A minibinder against a ferritin from Hyphomicrobiales

The starting design is a helical binder of 79 residues that lays its third and fourth helices against a largely helical patch of a Hyphomicrobiales ferritin.

Target: MTNTRDRVLNELMNMEYVAQYHYMQAAAWAASHNLDGCCNFLLKHAMEEHSHVIRIFKHLTDLGVEAKFSSIEAPVISANDVEGLFSLMYEHENKVTIAYDDAIETILAEKDHQTFQFLQWFVKEQHEEMALFRRILDKIRLIGSGPHSRYMFDLEIEKIANKS

Starting design: GKAERRAAMEKALDALADHASGEEAEELRRRVDEVEDSDEAGPIRVASDIAGAMFRRFFEEPPSEEVKEIFRSLMALLN

All structures here are predictions, and every judgment of binding is computed from them rather than measured. Below, residues numbered up to 79 belong to the binder and higher numbers to the target.

On helix 3, Phe55 lies among the target's Lys139, Ile143, Phe153 and Glu156, flanked by Ala51, Phe58 and Phe59, while Arg56 forms a salt bridge with Glu156. On helix 4, Phe71 and Met75 together cover the nonpolar Leu142, Ile143 and Met152. The terminal Asn79 hydrogen-bonds to His148 and Ser149. Each new design is made from the best so far, called the template, and compared with it.

The first design carries F55A/F71S/L78M. Both phenylalanines touch Ile143, and Leu78 rests on His148. With these replacements, the predicted verdict is severe impairment. No reliable pose emerges. Removing two rings probably empties the nonpolar center of the interface, though the three effects cannot be separated.

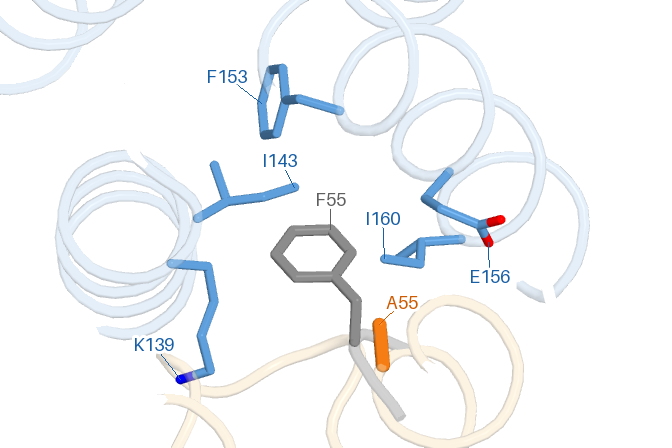
F55A is overlaid on the earlier pose near Ile143 and Phe153, with the old side chain gray, the new one orange and target residues blue. Here and below, any dashes link polar atoms that lie close in one sampled model; a bond that most other predictions lack is treated as absent in the text.

F59W replaces a ring that touches Ile136, Lys139 and Ile160. The binder bearing it is predicted to hold the target better than the template does. Tryptophan keeps those neighbors and reaches Arg135, suggesting that its broader ring covers this surface more fully. The replacement is carried forward.

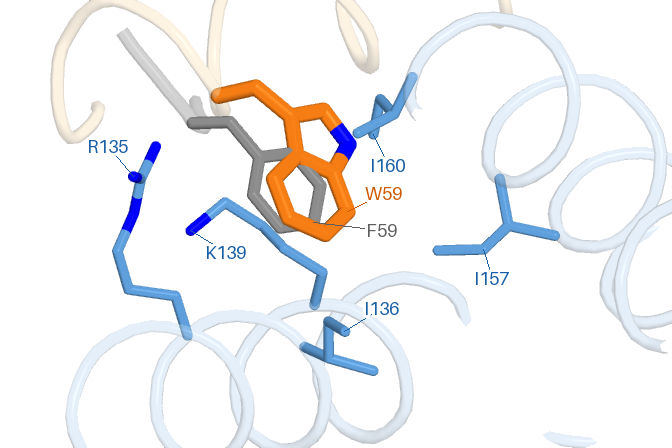
F59W is shown with the target's Arg135, Ile136, Lys139 and Ile160.

P63V alters a loop proline that only grazes Leu142. In terms of modelled binding, it is neither a gain nor a loss. Valine makes no lasting contact, so little seems to depend on this touch, and Pro63 stays.

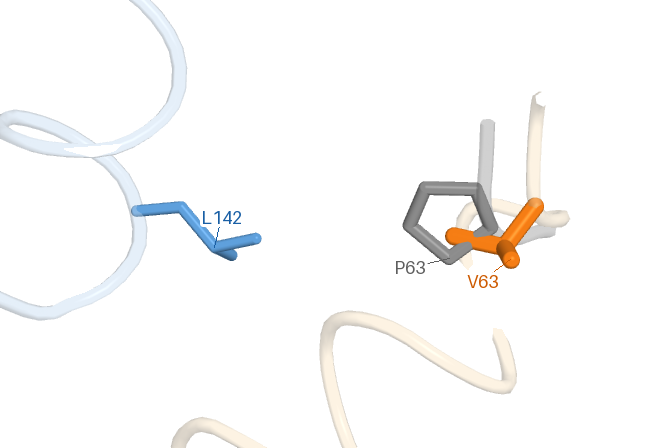
P63V is shown beside the target's Leu142.

W59Q exchanges the indole spanning Arg135, Ile136, Lys139 and Ile160 for an amide. Under this replacement, predicted binding is worse. Glutamine touches only Lys139, and Phe58 loses its contact with that lysine. A polar side chain is probably poor cover for the two isoleucines, and Trp59 is retained.

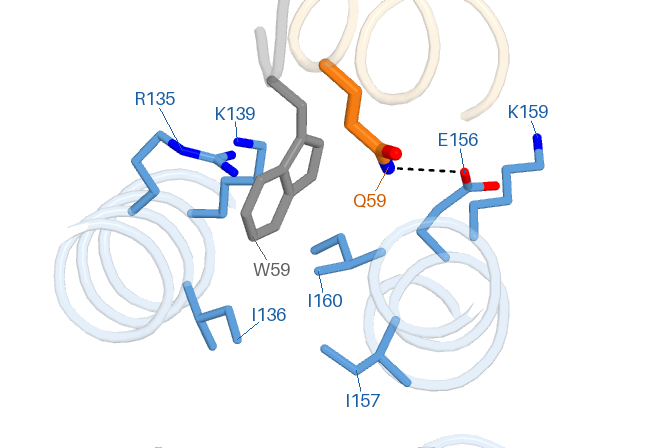
W59Q is shown with the target's Ile136, Lys139 and Ile160.

F55L/R56S/R72T changes the central ring, the arginine paired with Glu156 and the arginine resting on Leu142. The computed call is that binding is down. Leu55 meets Ile143, Met152 and Glu156 and has a backbone hydrogen bond with Lys139, but misses Phe153. Ser56 hydrogen-bonds to Lys159, and Thr72 still touches Leu142. The new contacts apparently fail to repay the lost ring and salt bridge, and the template stands.

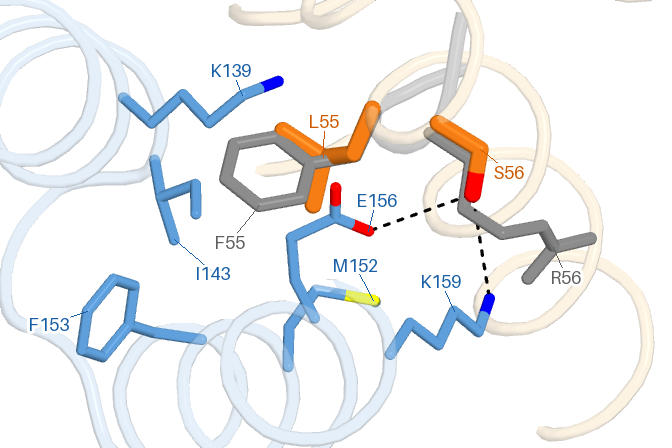
F55L and R56S are shown with the target's Phe153, Glu156 and Lys159.

F71A removes the ring lying on Leu142 and Ile143. Following this replacement, the complex is expected to be far less stable, and no dependable pose is found. This single change isolates Phe71, which is kept, as a likely hydrophobic anchor: a methyl group cannot fill the same space.

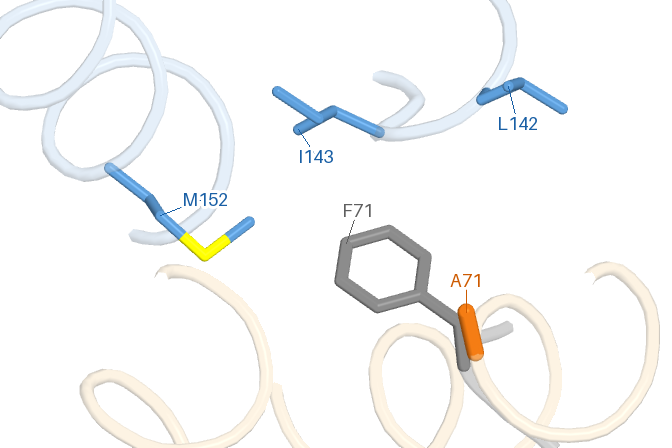
F71A is shown with the target's Leu142, Ile143 and Met152.

R56V/F58V/N79L alters the partner of Glu156, the ring against Lys139 and Leu142, and the amide bonded to His148 and Ser149. If these replacements are introduced, the prediction is a large impairment, and the template is unchanged. There is no trustworthy pose to inspect. Leucine's side chain cannot hydrogen-bond, but either shortening to valine could also be responsible.

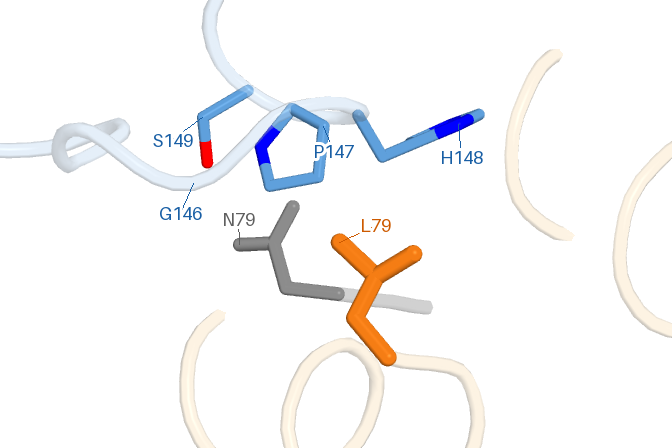
N79L is overlaid on the earlier pose beside the target's Gly146 through Ser149.

F55Y adds a hydroxyl to the ring among Lys139, Ile143, Phe153 and Glu156. This binder is predicted to stick better than the template. Tyrosine preserves the packing and hydrogen-bonds to the backbone of Lys139, while Trp59 gains contact with Phe153. The likely benefit is a polar bond added at no cost in aromatic surface. Tyr55 joins the template.

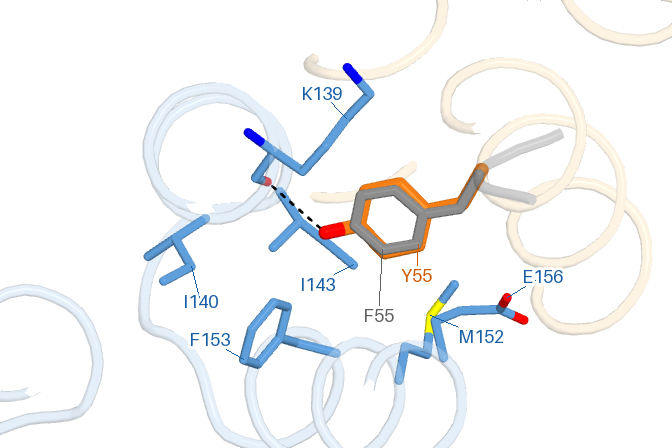
F55Y is shown with the target's Lys139, Ile143, Phe153 and Glu156.

F71V/L78Y/N79D changes the anchor on Leu142 and Ile143 and the two terminal residues at His148. For predicted binding, this is a long step backward, and it is discarded. No convincing pose remains. Valine may be too small, as alanine appears to be, and aspartate lacks asparagine's side-chain hydrogen-bond donor. The part played by Tyr78 is unknown.

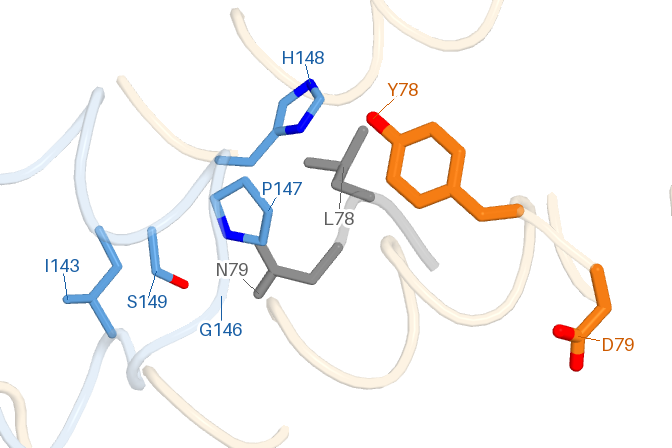
N79D and L78Y are overlaid on the earlier pose near the target's Gly146, His148 and Ser149.

Y55F/R56M/P63I removes the hydroxyl bonded to Lys139, the charge beside Glu156 and the proline near Leu142. Under these replacements, computed binding is much worse. Met56 lies against Glu156, Lys159 and Ile160, Ile63 meets Lys139, and Trp59 reaches Leu132 and Arg135, but Ala51 and Phe58 lose their packing. The binder seems to shift, compounding the lost hydrogen bond, and the template stays.

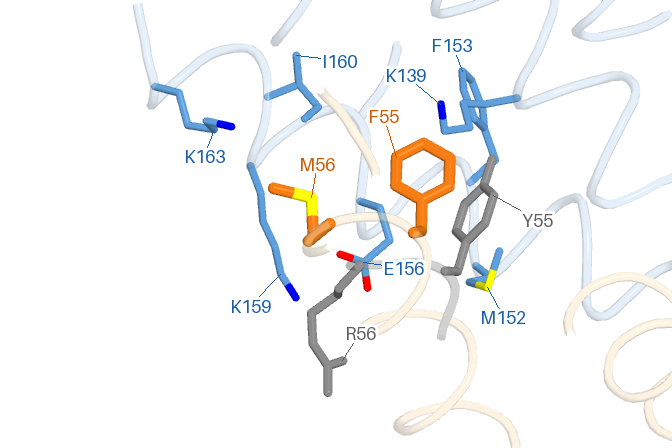
Y55F and R56M are shown with the target's Lys139, Phe153, Glu156 and Lys159.

E36D shortens a loop residue with no regular target contact. The prediction here is that binding is essentially flat. Aspartate keeps the charge and likewise finds no partner, which probably explains the indifference. Glu36 remains.

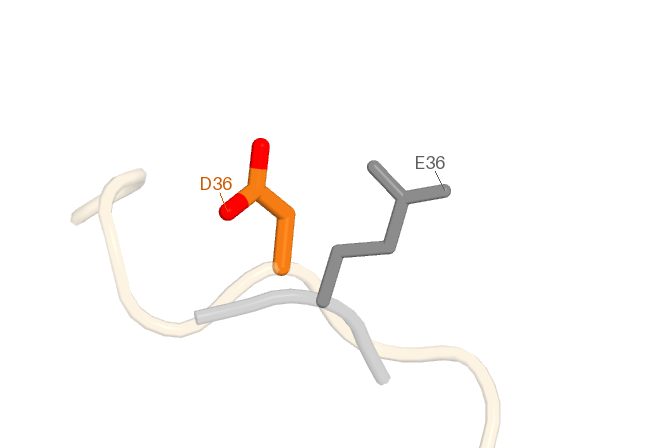
E36D is shown with no target residue close enough to draw.

A41E/P43M/P62E changes two residues early in helix 3 and one in the following loop, none in steady contact with the target. Following these replacements, the modelled complex is more stable. Only Glu62 gains a partner, forming a salt bridge with Lys139. That pairing is a plausible cause, although removing a proline from helix 3 might also help. All three are carried forward.

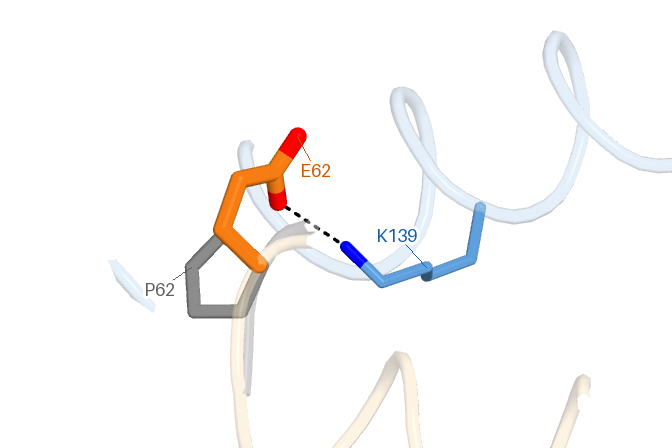
P62E is shown with the target's Lys139.

A51V/Y55F/F71L enlarges the alanine on Met152, removes the hydroxyl bonded to Lys139 and replaces the ring on Leu142 and Ile143. With these introduced, the computed verdict is heavy impairment. Val51 loses Met152, Phe55 packs without the hydrogen bond, and Leu71 reaches only Leu142. Phe58 also trades its packing for a backbone hydrogen bond. Several losses probably add up, and none of the replacements is kept.

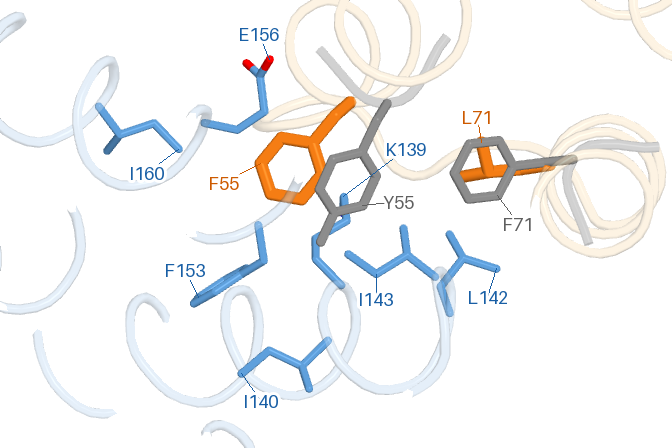
Y55F and F71L are shown with the target's Lys139, Leu142, Ile143 and Phe153.

D49S/G52R/E69D alters two acidic residues without steady contacts and a glycine that skims Met152 and Glu156. The resulting binder is expected to hold about as well as the template, which is retained. Arg52 settles on Met152 and Trp59 gains Glu156, but these contacts seem either worth little or offset by the other changes.

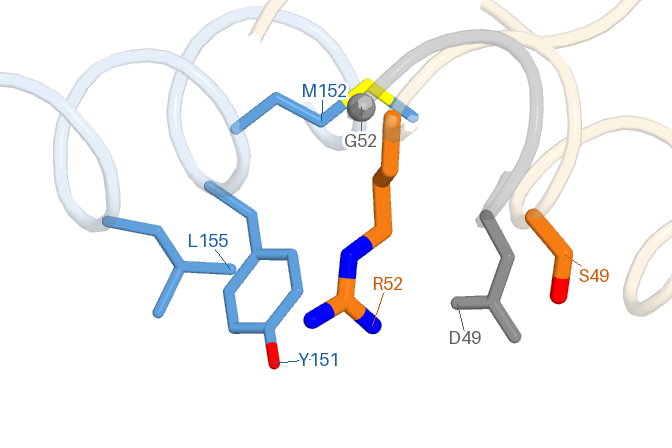
G52R and D49S are shown with the target's Tyr151, Met152 and Leu155.

W59I puts a branched aliphatic group in place of the indole, which now touches Ile136, Lys139, Phe153 and Ile160. In terms of predicted binding, it is a major setback. Isoleucine reaches only Ile160, and Met75 loses Ile143. Hydrophobicity alone appears insufficient without the breadth of a ring, so Trp59 stays.

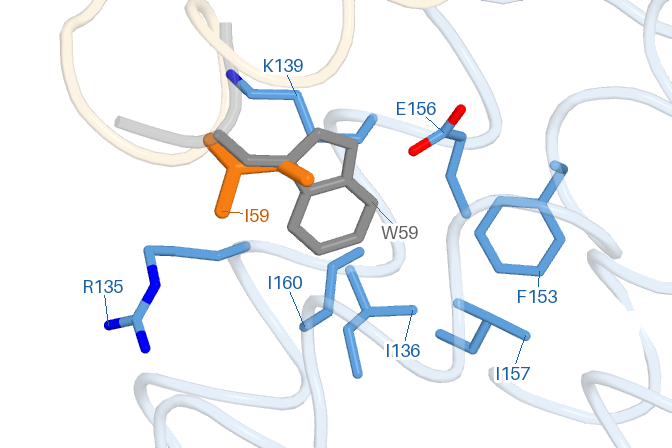
W59I is shown with the target's Ile136, Lys139, Phe153 and Ile160.

K2P/L13A/G52R changes two helix 1 residues that lack steady target contacts, along with the glycine near Met152 and Glu156. Under this combination, modelled binding is better, and all three enter the template. Pro2 and Ala13 stay off the target, Arg52 merely brushes Met152 and Leu155, and Trp59 gains Glu156. The earlier G52R design gains that same tryptophan contact without benefit, so the contacts do not explain this result.

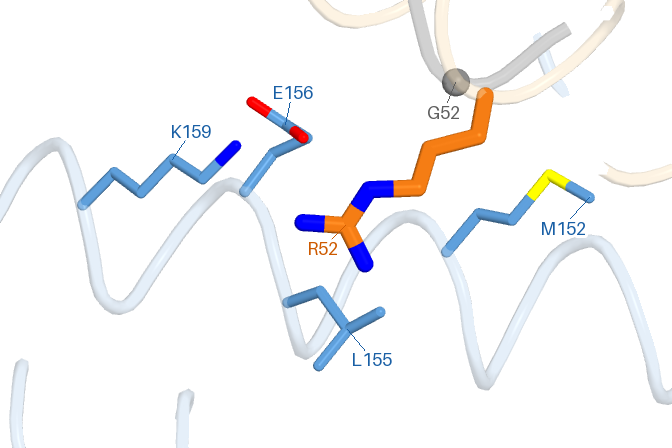
G52R is shown with the target's Met152, Leu155 and Glu156.

E41A/Y55F/W59F restores three starting residues, one off the interface and two where the rings share Lys139, Phe153 and Glu156. The computed call is that binding is sharply down, and the template holds. Phe55 lacks the hydrogen bond and the Met152 contact, while Phe59 gives up Ile136, Phe153 and Glu156. This agrees with the separate gains from tyrosine and tryptophan, though Ala41 may contribute.

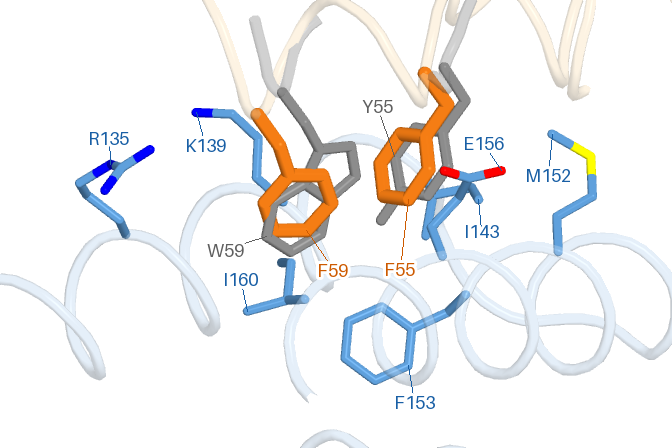
Y55F and W59F are shown with the target's Arg135, Lys139, Phe153 and Ile160.

The best design overall carries K2P/L13A/A41E/P43M/G52R/F55Y/W59 in place of Phe59, together with P62E. It is predicted to bind far better than the starting design, and its interface is modelled with confidence.

Final design: GPAERRAAMEKAADALADHASGEEAEELRRRVDEVEDSDEEGMIRVASDIARAMYRRFWEEEPSEEVKEIFRSLMALLN

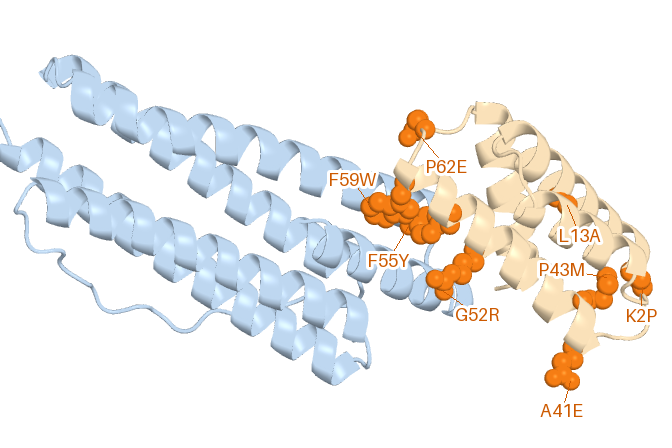
The final complex is shown with the target pale blue, the binder pale orange and side chains that differ from the start as orange spheres.

The predictions favor a binder that covers this target's nonpolar patch with three aromatic side chains: tyrosine at 55 to pack against Ile143 and Phe153 and bond to the Lys139 backbone, tryptophan at 59 to span Ile136 and Ile160, and phenylalanine at 71 over Leu142 and Ile143. Single replacements support each choice. With less certainty, since they change only in groups, the predictions also favor a small Ala51 at Met152, Arg56 beside Glu156, an aromatic Phe58 on Leu142, an acidic Glu62 opposite Lys139, and the Asn79 amide at His148 and Ser149. Met75 adds nonpolar packing but is never varied. The changes to avoid are those that shrink the three central rings or trade them for aliphatic or small polar groups, since new contacts elsewhere never restore the predicted binding in these designs.